# Side-chain replacements in a nanobody against a DUF4440 protein

The target was a DUF4440 domain-containing protein from Bacillaceae.

Target sequence: MEDLSVHLKELEETLLLKRKKDFEQLLADDFLEFGSSGRVFNKQDQLDTFDETGIHQRSWEYVMSDFHMEKLGEGVALVTFRVFDKHNNRHSLRSSIWKLNNGQWQMFFHQGTITNKSPEL

Starting nanobody, numbered sequentially along the chain: QVQLVETGGGSVQAGDSLTLSCAASERIDDFLVMGWYRQVPGKEREPVAALIIRDDSPNYADSVEGRFTISRDNAKNTMYLRMSSLKPEDTAVYYCAAFPLGGGRKRLRYWGQGTQVTVSS

Co-folded model of the target and the binder:
């Protein structure tokens, strides 16, 4: 129970390292994301972004907080958390659906919502 | 065909600020990545700044970090590069670039014609 929460938190932290190989492994083949631009992005779009920025993305600029996990059913979990982008001084609230596929947890869905509210009052 | 038109180049003195504009023939939200490159004669074009459209995530080359800001105005289909604390080393032709979302099978990066920035000491 609690070790699944720790495991999924570690997987989310791994994706914040912004390494293409981790996205290749951890995103489900039918992965879907609603971007803040209002467009829908699939796994290939995520992978192509790494090839086309031309600039090294800085993983150490992201801080996760407020992580929560809830099992929604056998092999299905919802996680929610906050990400602070230190480089751009920007907070977002995140949600992901993770599914267990052939013994491996993979991200099935992700959505981020930009927020101006600080985590403390 | 995507058309990109840069404006705002010119001659300034070291320490001055200058803002470049890149007007796109398509909606900003229809791109995967947009960015700025620069080229000094006799050298390869180098990346300066990139904007990941999905989450409005800016990325900067080390040489401009803290001095330049990439941004966009969706209503005008325009991307900006605000350049502060300009140095003679920033003298170059600046190019806008865009990589479309949904071009899937064979993705092409589009380029503007370039705008000259000259910084005198």
């Amino acid at each position: 129970m609690e070790d699944l929460s720790v495991h999924l938190k570690e997987l989310e932290e791994t994706l914040l390292l912004k390494r293409k190989k981790d996205f290749e492994q951890l995103l489900a083949d039918d992965f879907l994301e609603f971007g803040s631009s209002g467009r829908v992005f699939n796994k290939q779009d995520q992978l192509d972004t790494f090839d086309e920025t031309g600039i090294h993305q800085r993983s150490w600029e992201y801080v996760m907080s407020d992580f929560h996990m809830e099992k929604l059913g056998e092999g299905v979990a919802l996680v929610t958390f906050r990400v602070f982008d230190k480089h751009n001084n920007r907070h977002s609230l995140r949600s992901s659906i993770w599914k267990l596929n052939n013994g491996q947890w993979q991200m099935f869905f992700h959505q981020g919502t930009i927020t101006n509210k600080s985590p403390e009052l | 065909q995507v058309q990109l038109v840069e404006t705002g180049g010119g001659s300034v003195q070291a320490g001055d600020s200058l803002t470049l504009s890149c007007a796109a023939s398509e909606r900003i939200d229809d791109f995967l990545v947009m960015g700025w490159y620069r080229q000094v004669p006799g050298k390869e074009r180098e990346p300066v700044a990139a904007l990941i459209i999905r989450d409005d995530s800016p990325n900067y080359a080390d040489s401009v970090e803290g001095r330049f800001t990439i941004s966009r105005d969706n209503a005008k289909n325009t991307m900006y590069l605000r350049m502060s604390s300009l140095k003679p080393e920033d003298t170059a032709v600046y190019y806008c670039a865009a990589f479309p979302l949904g071009g899937g099978r064979k993705r092409l990066r589009y380029w503007g014609q370039g705008t000259q920035v000259t910084v005198s000491s």

All structures and outcomes were computed, so each verdict rests on a prediction rather than an experiment.

## CDR1 and CDR2 against the target's strands and loops

The D30R variant, altered in CDR1, was predicted to be a far weaker binder than the starting design, which remained the incumbent. Binder D30 had formed a salt bridge with target R39, and with arginine in its place the complex could not be modelled reliably. Reversing the charge probably turned an attraction into a repulsion.

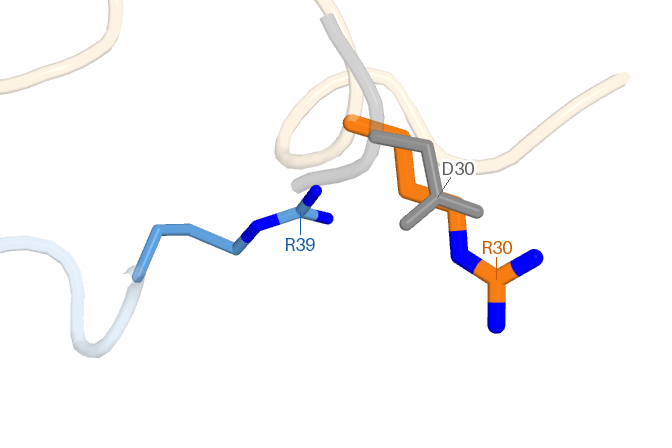
D30R beside target R39, with the old side chain in gray, the new one in orange and target residues in blue. The close-ups each come from a single predicted structure, whose polar contacts are dashed; the description keeps to bonds found in a majority of the models.

When P58N was applied in CDR2, modelled binding weakened, and the replacement was dropped. The proline had rested against target N88, whereas the asparagine only grazed target H87 and N88. New backbone hydrogen bonds appeared elsewhere, but binder R54 lost its salt bridge to target E33. The rigid proline may have helped to hold CDR2 in position.

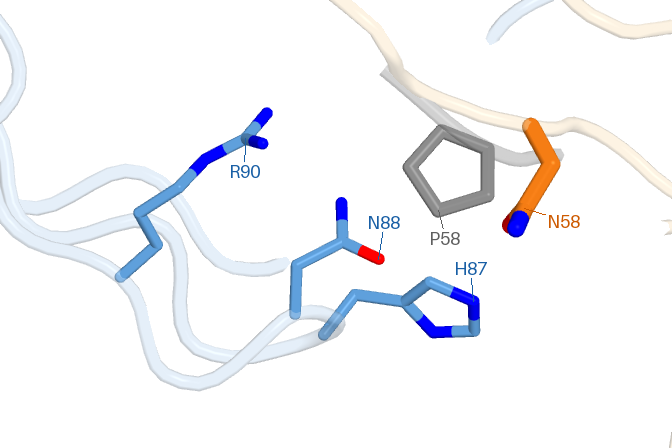
P58N with target H87, N88 and R90.

## Around target E52, T53 and the adjoining loop

A50L, in CDR2, gave a binder expected to be much looser than the incumbent. The alanine had packed against target T53, and the leucine variant yielded no dependable binding geometry. The space there was probably too shallow for leucine.

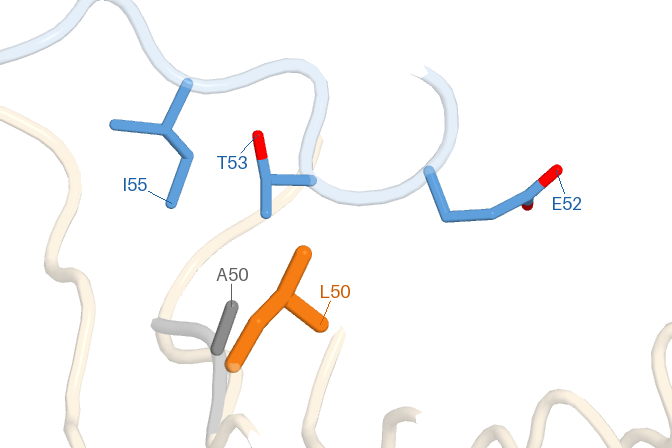
A50L with target E52, T53 and I55.

F99T, in CDR3, was a predicted improvement and became the incumbent. Phenylalanine had simply lain against target E52, while threonine kept that contact and added a hydrogen bond. Elsewhere, binder E65 met target R58 and binder P58 left target N88. Either the smaller size or the hydroxyl could have suited the glutamate, and this variant alone could not distinguish them.

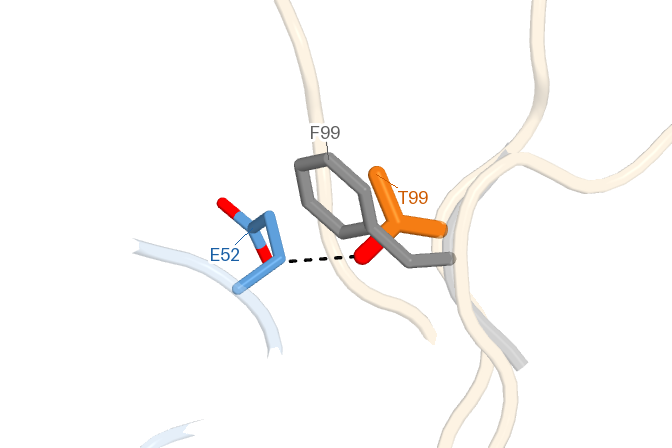
F99T beside target E52.

Set against the new incumbent, the CDR2 variant N59W was computed to be a far weaker binder. Asparagine had touched target Q57, whereas tryptophan lay on target I55. Binder P47 lost its own contact with that isoleucine, and binder V33 and A50 came away from target T53. The large ring appeared to gain its place at the expense of the neighbouring packing.

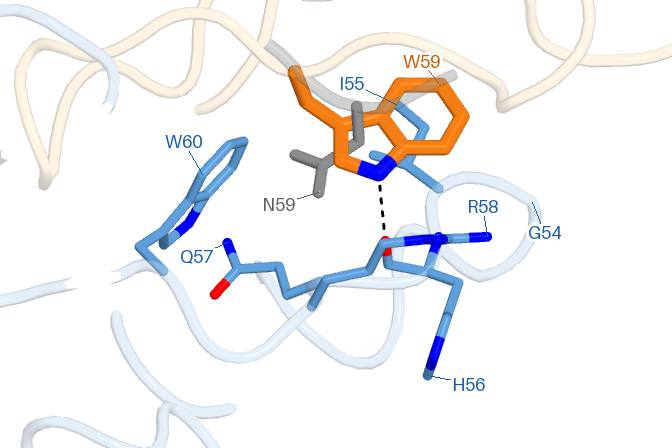
N59W with target G54, I55, H56, Q57, R58 and W60.

## The acidic helix and its surroundings

With L32F in CDR1, predicted binding weakened sharply. Leucine had fitted against D45, D48 and T49 on the target's acidic helix, and no trustworthy arrangement emerged with phenylalanine. Both side chains are hydrophobic, so the size and flat shape of the ring were the likelier problem.

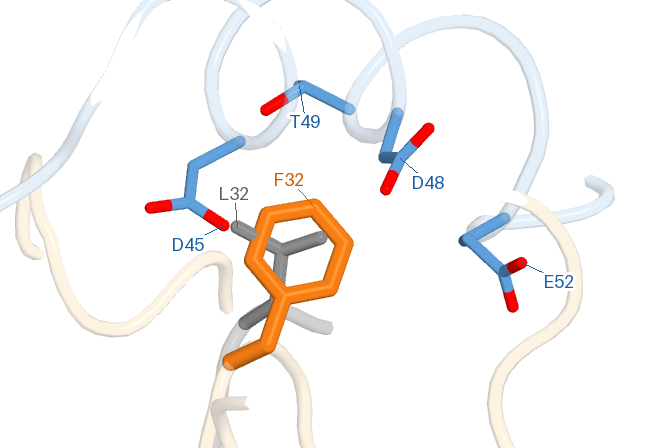
L32F with target D45, D48, T49 and E52.

R109Y, in CDR3, was expected to bind far more loosely than the incumbent. Arginine had made a salt bridge with target E52, and the tyrosine variant could not be placed on the target with confidence. A neutral ring cannot supply that charge pairing, which may have been an important anchor.

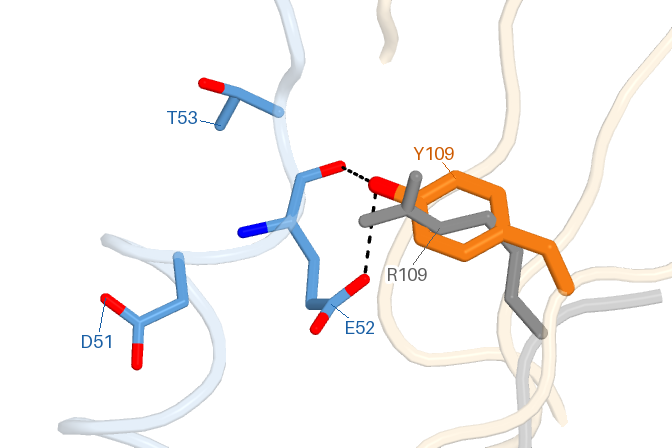
R109Y with target D51, E52 and T53.

L101K, also in CDR3, brought no appreciable change in predicted binding and was not retained. Lysine preserved the leucine's packing against target R39 and F41, gave up that against target D45, and hydrogen bonded to the backbone of target V40. Its long aliphatic stem plausibly did much of the leucine's work.

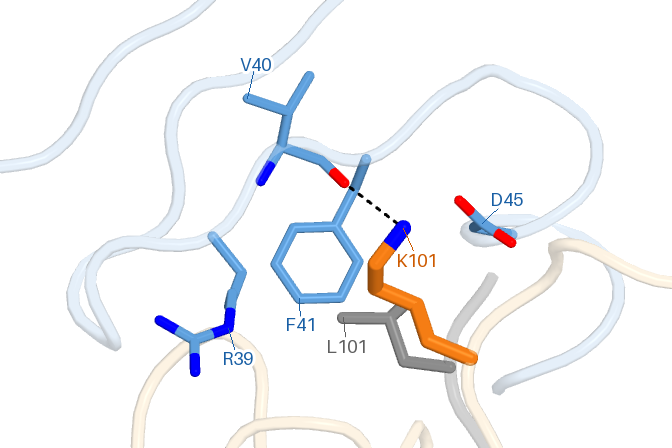
L101K with target R39, V40, F41 and D45.

## The edge at target N88 and R90

The CDR2 variant D56T was modelled as a roughly equivalent binder, so the incumbent stood. Threonine kept the backbone hydrogen bond to target N88 but lost the aspartate's salt bridge with target R90, and binder E65 no longer packed against target R58. This particular charge pair apparently contributed little, as is common where water competes for both partners.

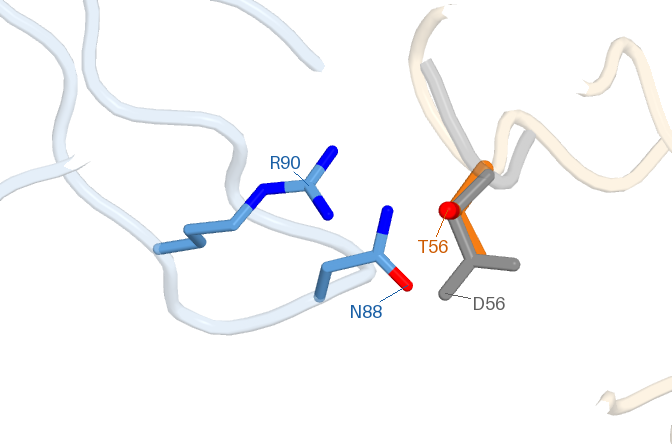
D56T with target N88 and R90.

## The helix face from target D45 to E52

When L32Y was applied in CDR1, computed binding fell steeply. The leucine's packing against target D45, D48 and T49 gave way to a complex too uncertain to interpret. Tyrosine thus behaved like phenylalanine, suggesting that a hydroxyl could not make an aromatic ring acceptable here.

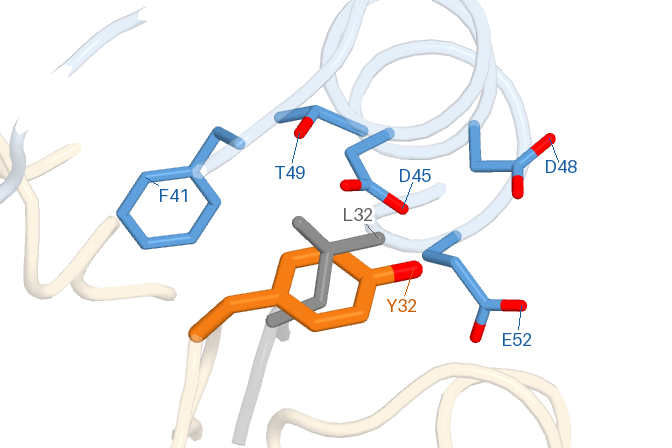
L32Y with target F41, D45, D48, T49 and E52.

T99V, in CDR3, gave a binder predicted to be tighter than the incumbent and was carried forward. Valine, which resembles threonine in shape but has a methyl in place of the hydroxyl, still packed against target E52 without the hydrogen bond. That bond was therefore dispensable, and a compact, branched side chain seemed the better explanation for both gains at this position. Shifts elsewhere may also have mattered, including a new hydrogen bond from binder R54 to target S36 and the loss of one from binder D56 to target N88.

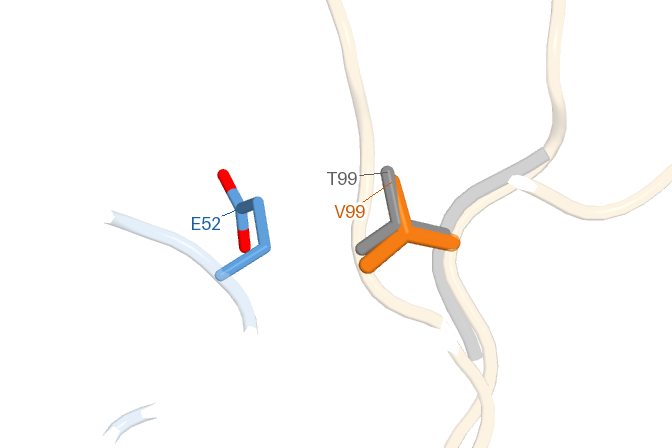
T99V beside target E52.

R107K, in CDR3, was a predicted regression from this incumbent. Lysine retained the salt bridges with target D45 and D48 and the packing against the latter, but lost the arginine's packing against target D45. Positive charge alone seemed insufficient, perhaps because the broad guanidinium group covered the helix better than an amine could.

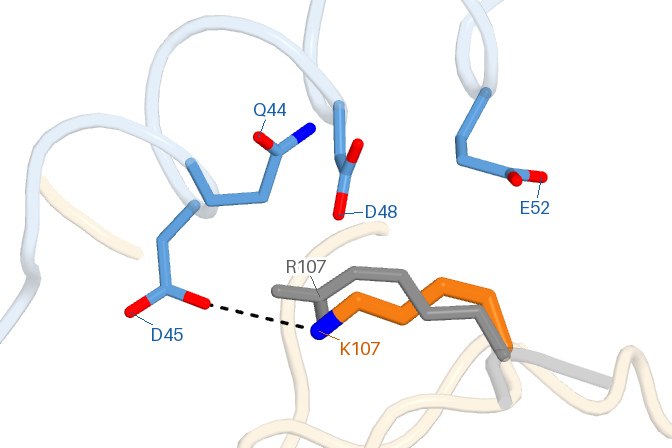
R107K with target Q44, D45, D48 and E52.

## Where the strands meet the helix

The CDR2 variant R54W was predicted to be a much weaker binder than the incumbent. Tryptophan preserved the packing against target E33, F41 and Q46 and the backbone hydrogen bonds with target S36 and S37. It lost the salt bridge to target E33 and the hydrogen bond to target Q46. These polar contacts apparently outweighed both the relief of removing a positive charge near target K18 and the contacts gained elsewhere.

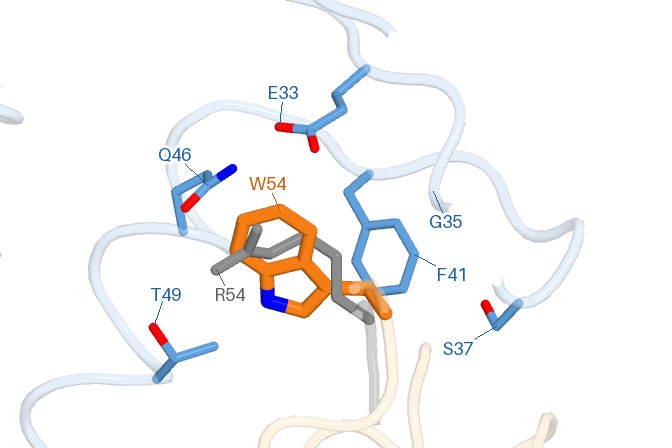
R54W with target E33, G35, S37, F41, Q46 and T49.

When G102R was introduced into CDR3, modelled binding strengthened, and the variant became the incumbent. Glycine had made no consistent contact with the target. Arginine reached the backbone of target V40 with a hydrogen bond and formed a salt bridge with target D45, while binder Y60 came to rest on target H87. The gain plausibly came from adding a complementary charge at a position with no existing contact to sacrifice.

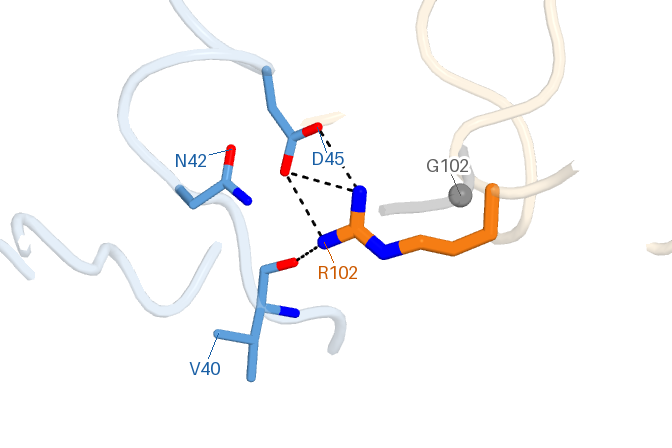
G102R with target V40, N42 and D45.

## CDR2 and CDR1 along the helix and nearby strand

A50V, in CDR2, was expected to bind on a par with the incumbent and was not adopted. Valine kept the contact with target T53 and also reached target I55, but binder V33 parted from target T49 and binder Y60 from target H87. These changes, together with a new backbone hydrogen bond from binder D56 to target R90, may have cancelled out. The site seemed to have room for valine, though not for the longer leucine.

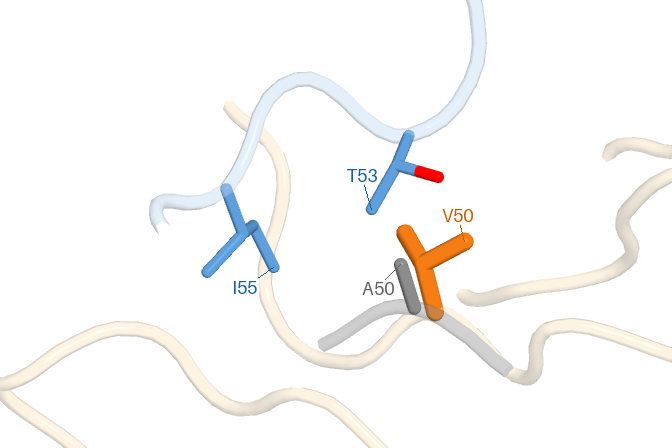
A50V with target T53 and I55.

L32R, in CDR1, was a large regression in computed binding. Arginine formed salt bridges with target D45, D48 and E52, but gave up the leucine's packing against target F41 and D48. Although new polar contacts appeared in CDR2, binder R107 lost its bridge to target D45 and binder R109 its bridge to target E52. The new arginine probably competed for acidic partners that CDR3 already engaged, while fitting less well than leucine.

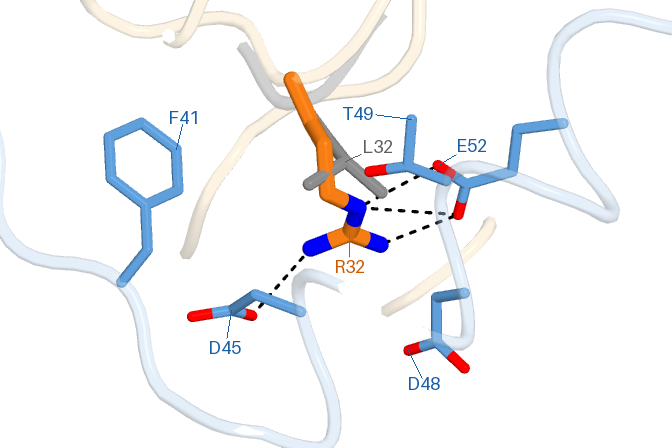
L32R with target F41, D45, D48, T49 and E52.

The CDR1 variant D29E was predicted to be about equivalent to the incumbent, which stayed in place. Aspartate had touched target S37, whereas the longer glutamate lay against target R39 without forming a salt bridge. Exchanging one packing contact for another at the same charge apparently mattered little.

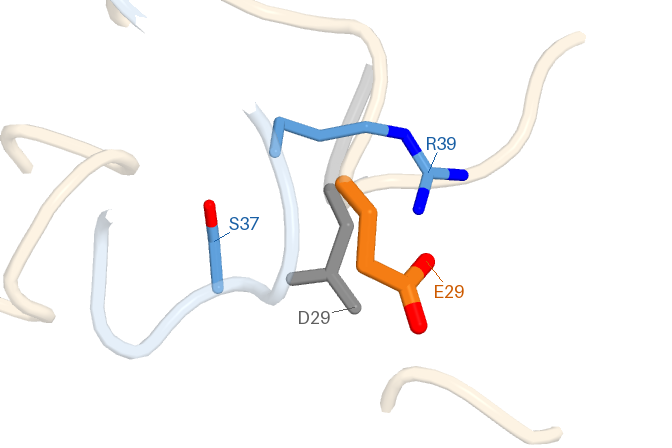
D29E with target S37 and R39.

## What the target wants from a binder

The best design carried F99V+G102R, with the valine reached by way of threonine. It was predicted to bind far better than the starting nanobody, and its interface was modelled with confidence.

Final sequence: QVQLVETGGGSVQAGDSLTLSCAASERIDDFLVMGWYRQVPGKEREPVAALIIRDDSPNYADSVEGRFTISRDNAKNTMYLRMSSLKPEDTAVYYCAAVPLRGGRKRLRYWGQGTQVTVSS

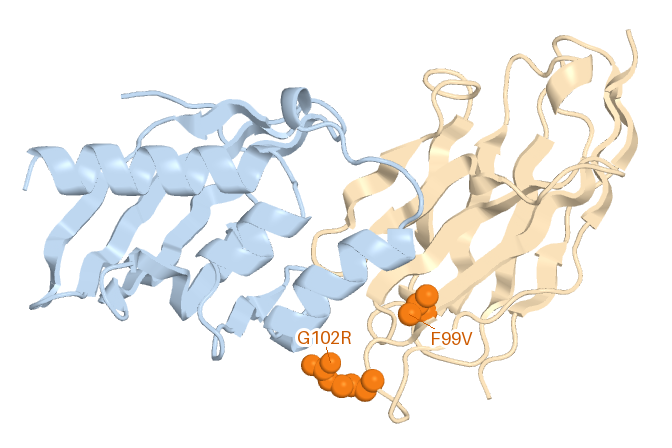
The whole final complex, with the target in pale blue, the binder in pale orange and the side chains changed by F99V+G102R as orange spheres.

The predictions favored a binder that met the target's acidic helix at D45, D48 and E52 with arginines from CDR3, at binder positions 102, 107 and 109. They also favored keeping binder R54 paired with target E33 and Q46, and an acidic binder residue at position 30 opposite target R39. Among these charges, the binder fared best with aliphatic side chains of modest size: leucine at 32, valine at 99, and alanine or valine at 50, along with proline at 58. Binder positions 29, 56 and 101 each tolerated the replacement tried there.

The predictions disfavored aromatic rings at binder positions 32, 54, 59, 99 and 109, leucine at 50, charge reversal at 30, and even the conservative change to lysine at 107. Added positive charge was favored at the previously idle position 102, but not at 32, where it displaced existing packing and salt bridges.